Interviewer: The target is the mercuric transport protein periplasmic component from Alphaproteobacteria.

Target sequence: MIRLIGATLVALPLASGGALAAERTVRLTVENMTCATCPIVVERSLKAVPGVDDVTVSMAEKSAIATFDDTKATVPALVDATTQAGFPSAQQR

Starting nanobody, numbered sequentially along its chain: QVQLVESGGGLVQAGGSLRLSCAASGFTSDDYVVAWYRQAPGKEREWVAAISTVSGSTRYADSVKGRFTISRDNAKNTVYLQMNSLKPEDTAVYYCNVKELLSRGGVGRYWGQGTQVTVSA

The predicted pose of the binder on its target:
């Protein structure tokens, strides 16, 4: 996004917004992360959900942080994706 | 049928280098995590390194960081383990492991037969 220059009354995309309002970041507590390859599998299962832009997984904290377009993806879909891969998860605040 | 074929093992002097290969075929998905494990005589199998074939994300065991590099050749569906500055402690059977992310959900898990690496003092 961004950058809008000049007298870009050109109805800056900001006016048509949505992109920033569509991004959401959540932290999931992830169970069963007991193996060395587990963080990569969790990352891939989340990234495979349409609308997920970024994922960071912490083995030490047993957690994953996902940034996603909330018009395309939902927290239940993220939880289902990791659960189907063998890693039950839940949203943490 | 899923096949994992390891190669590149052998005998090398301490300080030397080897490159192991894990060639993968027969998978229904191109999204998989490839890992190398090793097992020395009388010891439990231990993880060495892993790579995502899609994202390129890598992880290494502390004992090999800075000496080993895992990589992938997408055109050949082959994952490599470049082992530099080898030590006698690296002597083991090295196994390729794949976790395949299935399009229907879930994970397929596969092991290769192993390749021997022997590092002489």
């Amino acid at each position: 996004m961004i950058r809008l220059i000049g007298a870009t009354l050109v109805a800056l995309p900001l006016a048509s917004g949505g992109a920033l309002a569509a991004e959401r970041t959540v932290r999931l507590t992830v169970e069963n992360m007991t193996c060395a390859t587990c963080p990569i599998v969790v990352e891939r299962s989340l990234k495979a959900v349409p609308g997920v832009d970024d994922v960071t997984v912490s083995m030490a904290e047993k957690s994953a942080i996902a940034t996603f377009d909330d018009t395309k993806a939902t927290v239940p879909a993220l939880v289902d994706a990791t659960t189907q891969a063998g890693f039950p998860s839940a949203q943490q605040r | 049928q899923v096949q994992l074929v390891e190669s590149g093992g052998g005998l090398v002097q301490a300080g030397g280098s080897l490159r192991l290969s894990c060639a993968a075929s027969g998978f229904t998905s191109d999204d998989y995590v490839v890992a190398w494990y090793r097992q020395a005589p009388g010891k439990e199998r231990e993880w060495v390194a892993a790579i995502s074939t899609v994202s390129g994300s890598t992880r290494y065991a502390d004992s090999v960081k800075g000496r080993f590099t895992i990589s992938r050749d997408n055109a050949k569906n082959t994952v490599y383990l470049q082992m530099n500055s080898l030590k006698p402690e690296d002597t083991a059977v090295y196994y390729c492991n794949v976790k395949e992310l299935l399009s229907r959900g879930g994970v397929g898990r596969y092991w290769g037969q192993g390749t021997q690496v022997t590092v002489s003092a």

Designer: Every structure and binding outcome we discuss is a computed prediction, not a measurement.

Interviewer: Consider D31→W in the nanobody's CDR1, where the aspartate forms a salt bridge with the target's R44. Does it raise, lower, or preserve predicted binding?

Designer: It lowers it, and no reliable bound structure emerges. Tryptophan is bulky and uncharged, so losing the charge pairing with that arginine is a likely cause. The starting sequence remains our working design.

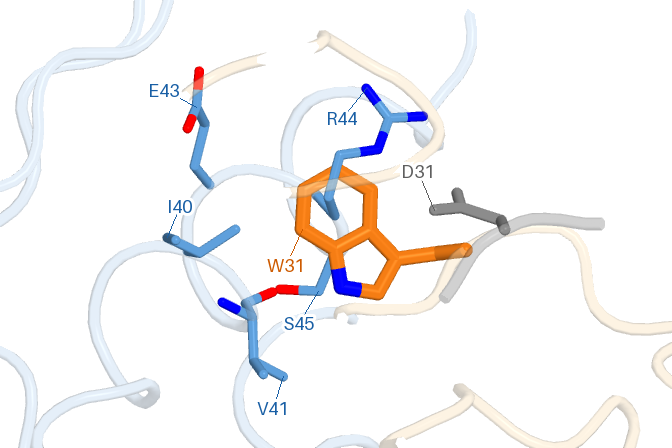
D31→W near the target's I40, V41, E43, R44 and S45, with the old side chain gray, the new one orange and target residues blue. Here and below, any dashes link polar atoms that lie close in one sampled model; the text follows the consensus of the predictions, so the two can differ.

Interviewer: G105, in CDR3, just grazes the target's Q84. In what direction, if any, would G105→P move predicted binding?

Designer: Downward, with no convincing placement on the target. Glycine can adopt backbone angles that proline's ring forbids, and this loop may need them. We keep the glycine.

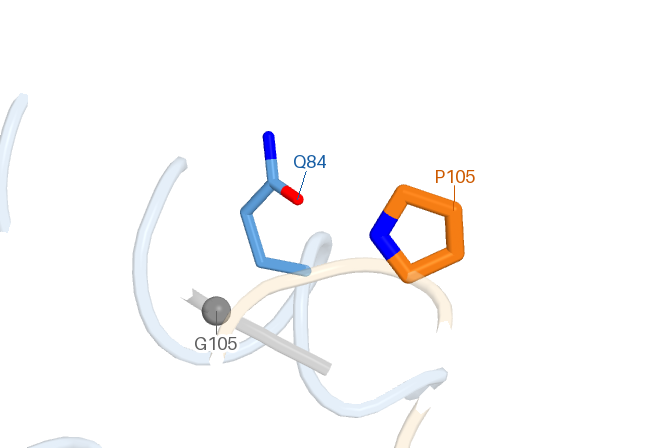
G105→P beside the target's Q84.

Interviewer: A50, in CDR2, only brushes the target's T37 and I40. What does A50→W do to the modelled strength of the complex?

Designer: It strengthens it, and this becomes the working design. W50 packs against both residues and hydrogen-bonds to the backbone of the target's A36, a bond the nanobody's R59 now gives up. Nearby, our S52 shifts from the target's R44 to I40, and our V33 loses touch with its V41. The large ring probably fills space that alanine leaves empty.

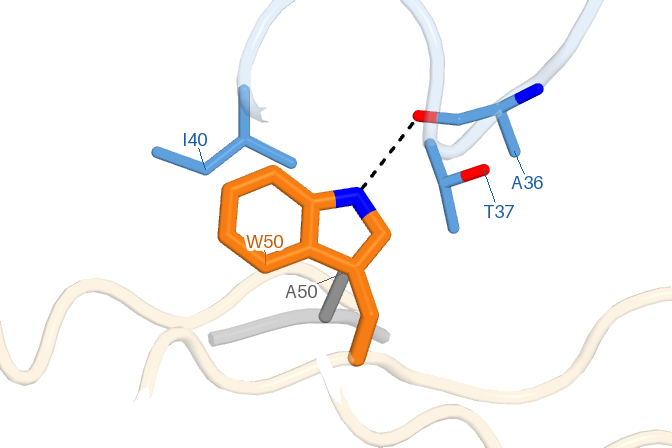
A50→W with the target's A36, T37 and I40.

Interviewer: Consider G106→T in CDR3, where the glycine lightly touches the target's Q84 and A85. Is binding predicted to rise, fall, or hold?

Designer: It falls sharply, and the binding arrangement becomes uncertain. A branched side chain may crowd the target helix or restrict the loop's backbone, so G106 stays.

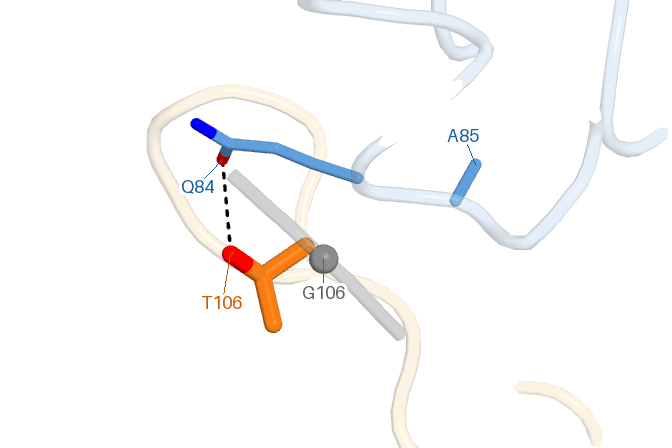
G106→T beside the target's Q84 and A85.

Interviewer: R109, in CDR3, hydrogen-bonds to the backbone of the target's A85. Which way, if at all, does R109→D move predicted binding?

Designer: Far upward, so the working design now carries A50→W/R109→D. The aspartate makes no consistent contact with the target, and the nanobody's K99 also loses its hydrogen bond to the target's T37. The contacts don't explain the gain. Reversing the charge might help the loop settle or improve the overall electrostatics, but that is conjecture.

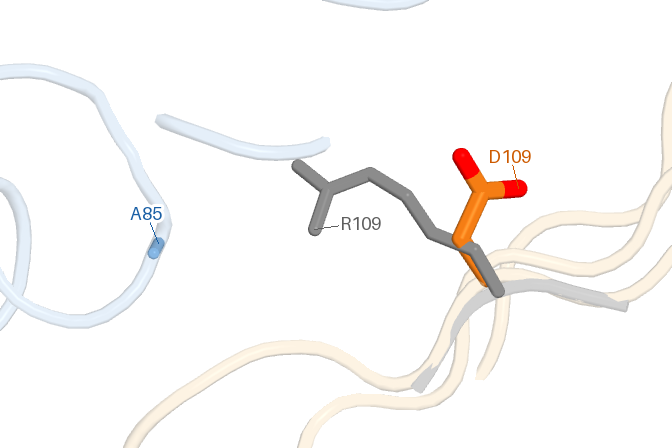
R109→D near the target's A85.

Interviewer: K99, in CDR3, still rests against the target's V41. What does K99→T do to the complex's computed strength?

Designer: It weakens it greatly, leaving no dependable pose. Lysine's long hydrocarbon stem can pack against a valine while its charged tip stays near water. Threonine probably can't reach, and we retain the lysine.

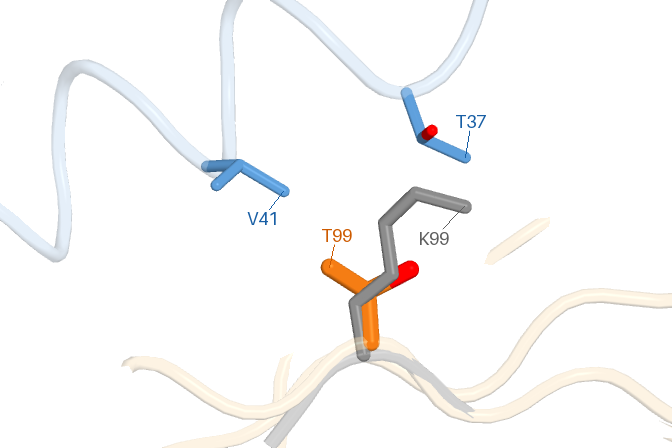
K99→T with the target's T37 and V41.

Interviewer: Consider D31→E. In the working design, the aspartate both packs against the target's R44 and forms a salt bridge with it. Does this raise, lower, or preserve predicted binding?

Designer: It lowers it a great deal, and the nanobody has no clear placement. Glutamate keeps the charge but is one carbon longer. Taken with the tryptophan result, this suggests the position needs aspartate's short reach as well as its charge, so D31 remains.

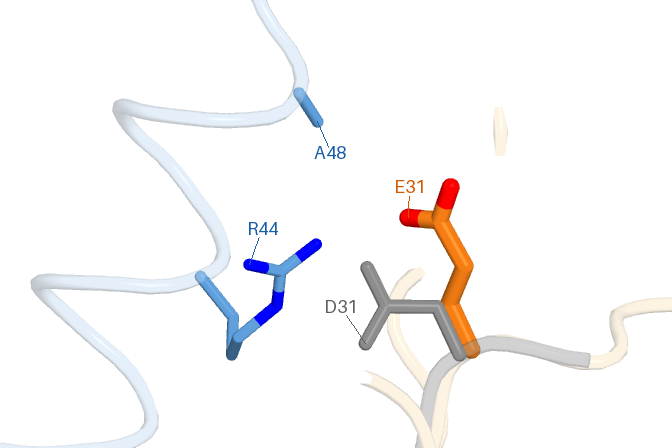
D31→E near the target's R44 and A48.

Interviewer: W50 lies against the target's T37 and I40 and hydrogen-bonds to the backbone of its A36. Where does W50→Y take modelled binding?

Designer: Downward. Tyrosine still packs on T37 and I40, but the hydrogen bond is gone. An aromatic ring seems enough for the packing, while tryptophan's ring NH is apparently better placed for the backbone than tyrosine's hydroxyl. We stay with tryptophan.

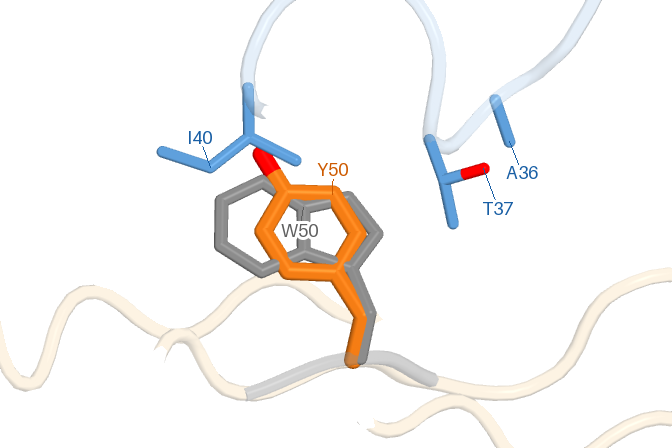
W50→Y with the target's A36, T37 and I40.

Interviewer: The nanobody's A35, at the end of CDR1, makes only glancing contact with the target's T37. What is A35→L expected to do to the strength of the complex?

Designer: Weaken it severely, and no trustworthy bound structure remains. Leucine may have too little room, particularly with W50 also lying against that threonine. A light contact needn't mean a cavity to fill, and the alanine stays.

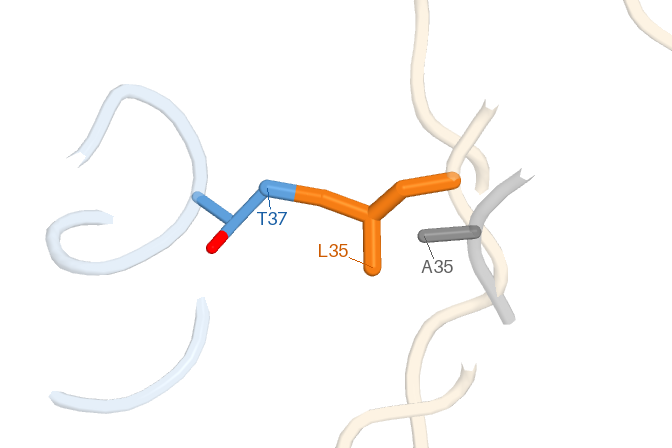
A35→L beside the target's T37.

Interviewer: Consider G105→T, at the glycine that skims the target's Q84. Does predicted binding rise, fall, or stay put?

Designer: It falls steeply, without a settled pose. Threonine and proline both limit backbone freedom, so the two results fit a loop that relies on glycine to turn here. G105 is kept.

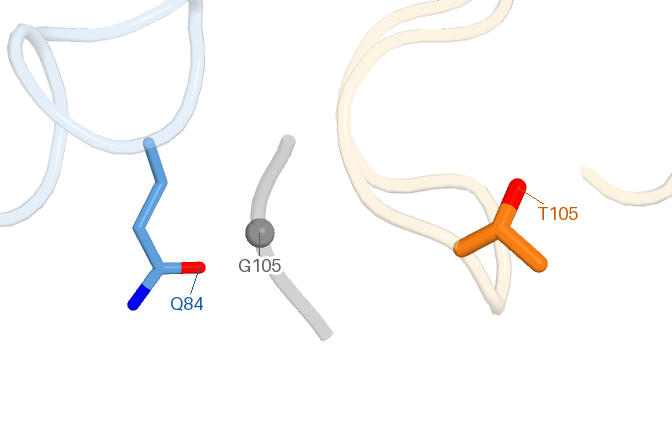
G105→T beside the target's Q84.

Interviewer: In what direction, if any, would K99→L move computed binding, given the lysine's packing against the target's V41?

Designer: Far downward, and the docking is unresolved. Leucine is a natural partner for valine, so hydrophobicity alone seems insufficient. Like threonine, it is shorter than lysine, branched and uncharged, and we can't tell which difference matters. Lysine stays.

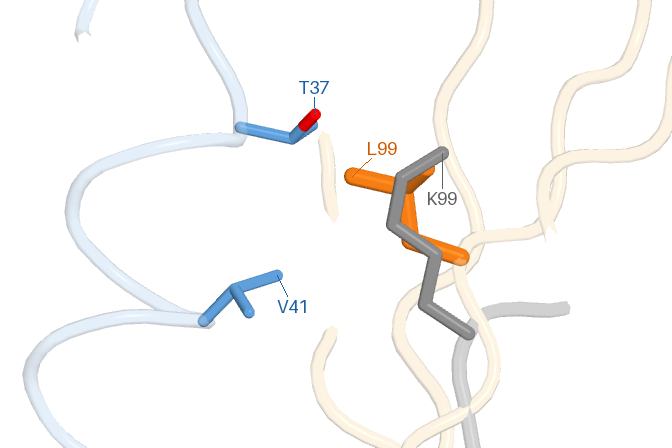
K99→L with the target's T37 and V41.

Interviewer: What does W50→E do to the predicted strength of the complex? It replaces the ring that covers the target's T37 and I40 and bonds to the A36 backbone.

Designer: It weakens it badly, with no credible pose. Glutamate offers neither a broad packing face nor a hydrogen-bond donor, and it would put a charge against the nonpolar isoleucine. Any of these could be costly, and we leave W50 in place.

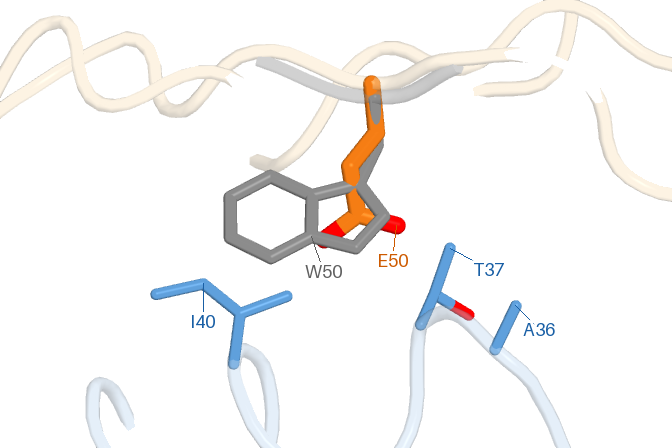
W50→E with the target's A36, T37 and I40.

Interviewer: Consider W50→A, which restores the starting residue at that same patch on the target. Does it raise, lower, or preserve modelled binding?

Designer: It lowers it greatly, and the bound arrangement is no longer well defined. The starting design does have a pose with alanine here, but it also has R109. With D109, the nanobody may lean more heavily on the tryptophan's contacts, which we keep.

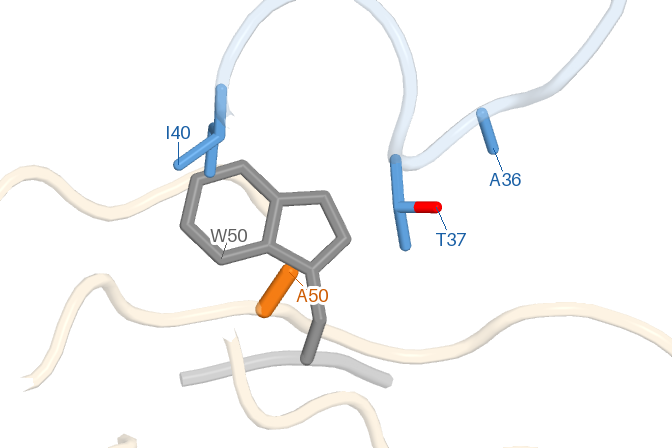
W50→A with the target's A36, T37 and I40.

Interviewer: V107, in CDR3, sits against the target's A85. Which way, if any, does V107→P shift predicted binding?

Designer: Strongly downward, with no reliable placement. Proline is close to valine in size, but it constrains the backbone and removes an amide hydrogen. That probably distorts the stretch of loop facing A85, so valine remains.

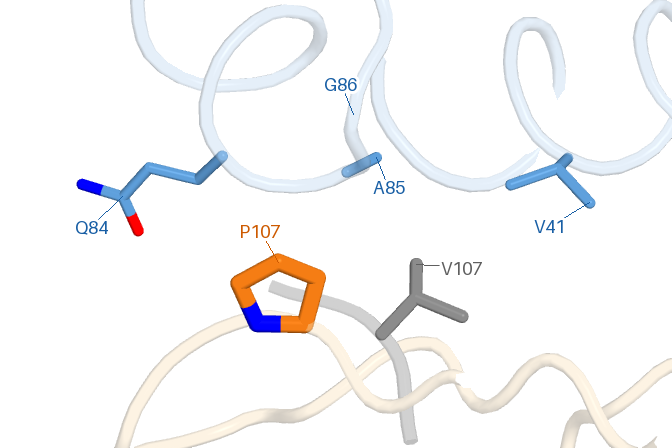
V107→P among the target's V41, Q84, A85 and G86.

Interviewer: S52, in CDR2, packs against the target's I40. What does S52→W do to the complex's expected strength?

Designer: It weakens it substantially, and the pose becomes doubtful. Serine already reaches the isoleucine and W50 covers it too, so a second large ring probably has nowhere to go. We keep the serine.

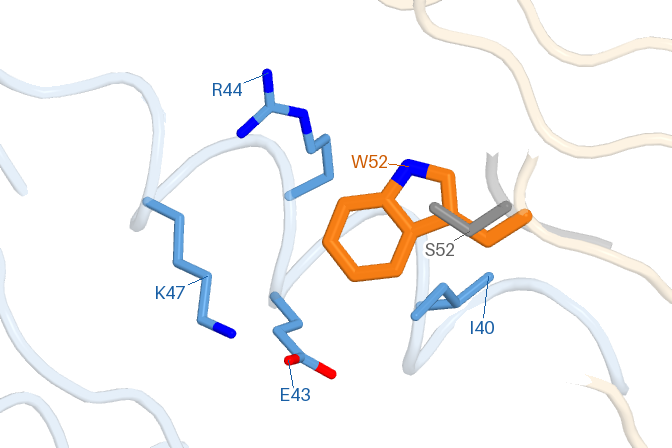
S52→W near the target's I40, E43, R44 and K47.

Interviewer: Consider L101→F in CDR3, where the leucine lies against the target's R44 and S45. Is binding predicted to rise, fall, or hold?

Designer: It falls a long way, with no convincing bound structure. Both side chains are hydrophobic, which points to shape. A larger, flat ring may not nestle against the helix as leucine does, and L101 stays.

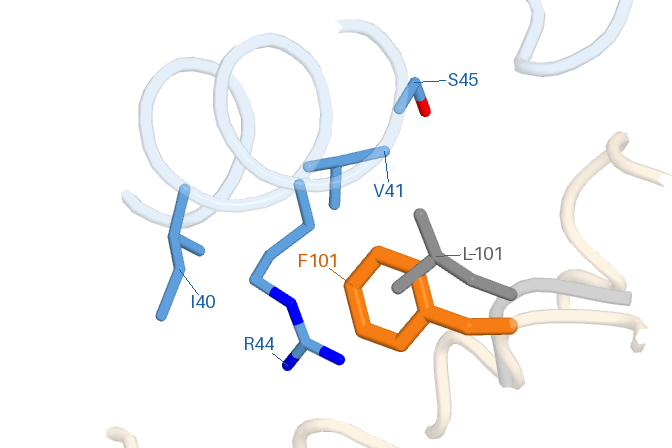
L101→F with the target's I40, V41, R44 and S45.

Interviewer: Back at G106, with its faint contact to the target's Q84 and A85, in what direction would G106→F move computed binding, if at all?

Designer: Far downward. Yet F106 packs against Q84, and the nanobody's G105 gains a backbone-to-backbone hydrogen bond with A85, so the contacts don't account for the loss. Since threonine also fares badly here, a side chain may strain the loop by more than new contacts repay. The glycine is retained.

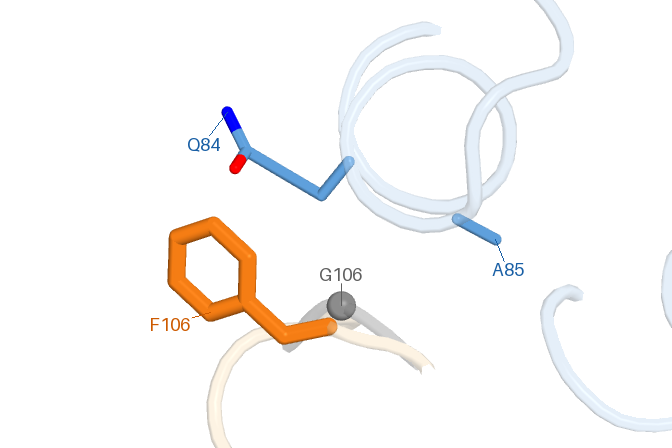
G106→F beside the target's Q84 and A85.

Interviewer: What does L101→P, at the leucine touching the target's R44 and S45, do to the modelled strength of the complex?

Designer: It weakens it drastically, leaving the placement uncertain. Proline has less reach and may also bend the loop. Together with phenylalanine, it suggests a spot closely matched to leucine, which we keep.

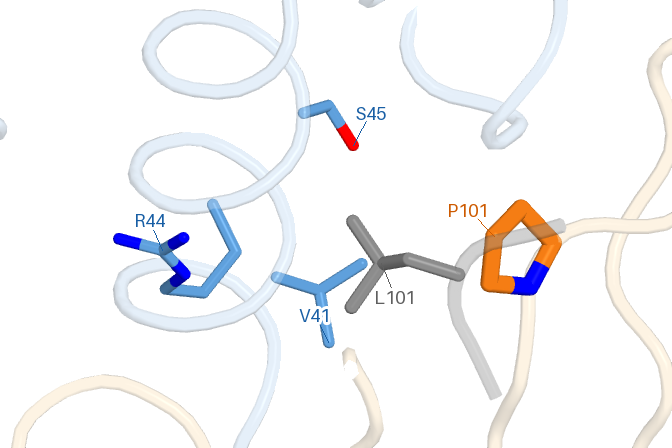
L101→P with the target's V41, R44 and S45.

Interviewer: Consider S57→K in CDR2, where the serine has no lasting contact with the target. Does it raise, lower, or preserve predicted binding?

Designer: It raises it, and the mutation joins the working design. K57 forms a salt bridge with the target's E43. Lysine's length and positive charge likely let it engage an acid beyond serine's reach, without disturbing the existing contacts.

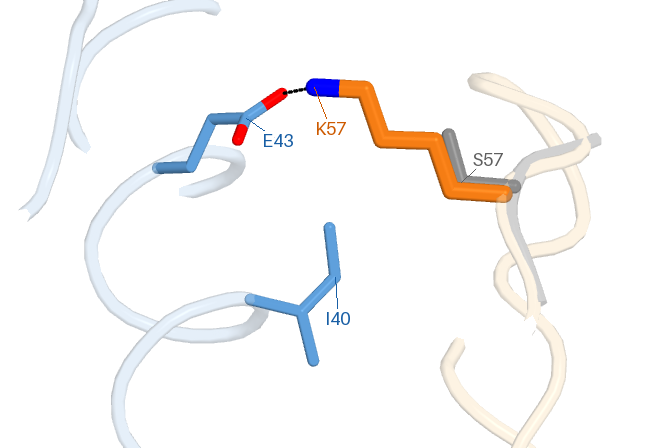
S57→K with the target's I40 and E43.

Interviewer: Which design comes out best overall?

Designer: The one carrying A50→W/S57→K/R109→D. It is predicted to bind far better than the start, and its interface is modelled with confidence.

Final sequence: QVQLVESGGGLVQAGGSLRLSCAASGFTSDDYVVAWYRQAPGKEREWVAWISTVSGKTRYADSVKGRFTISRDNAKNTVYLQMNSLKPEDTAVYYCNVKELLSRGGVGDYWGQGTQVTVSA

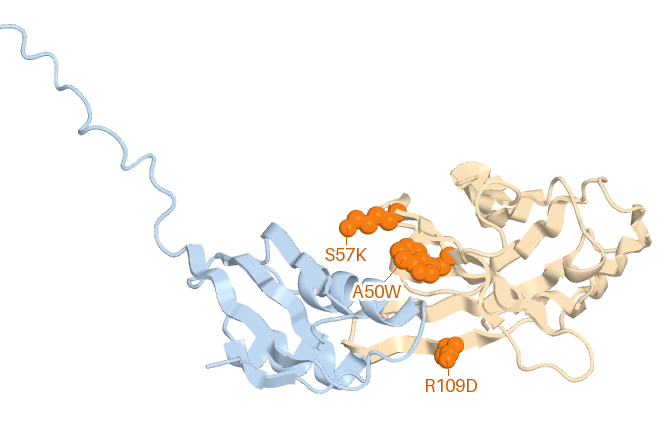
The whole final complex, with the target pale blue, the nanobody pale orange and the side chains that differ from the start as orange spheres.

Interviewer: So what does this target want from a binder?

Designer: The predictions favor close packing along the target helix from T37 to S45, with matching charges beside it. On the nanobody, position 50 does best as tryptophan, covering the target's T37 and I40 and bonding to the A36 backbone. Our V33, W47 and small S52 pack on that same patch. The target's R44 is served by a short acid at 31, with our V54 and L101 against it, and its E43 by a lysine at 57. In CDR3, the preferences are a long lysine at 99 for the target's V41, leucine at 101, valine at 107 for the target's A85, and aspartate over arginine at 109, for reasons that remain unclear.

The predictions argue against extra bulk at nanobody positions 35, 52 and 101, proline at 101, 105 or 107, and replacing the glycines at 105 and 106. Even lengthening the acid at 31 is disfavored, so each side chain seems to need the right reach and shape as much as the right chemistry.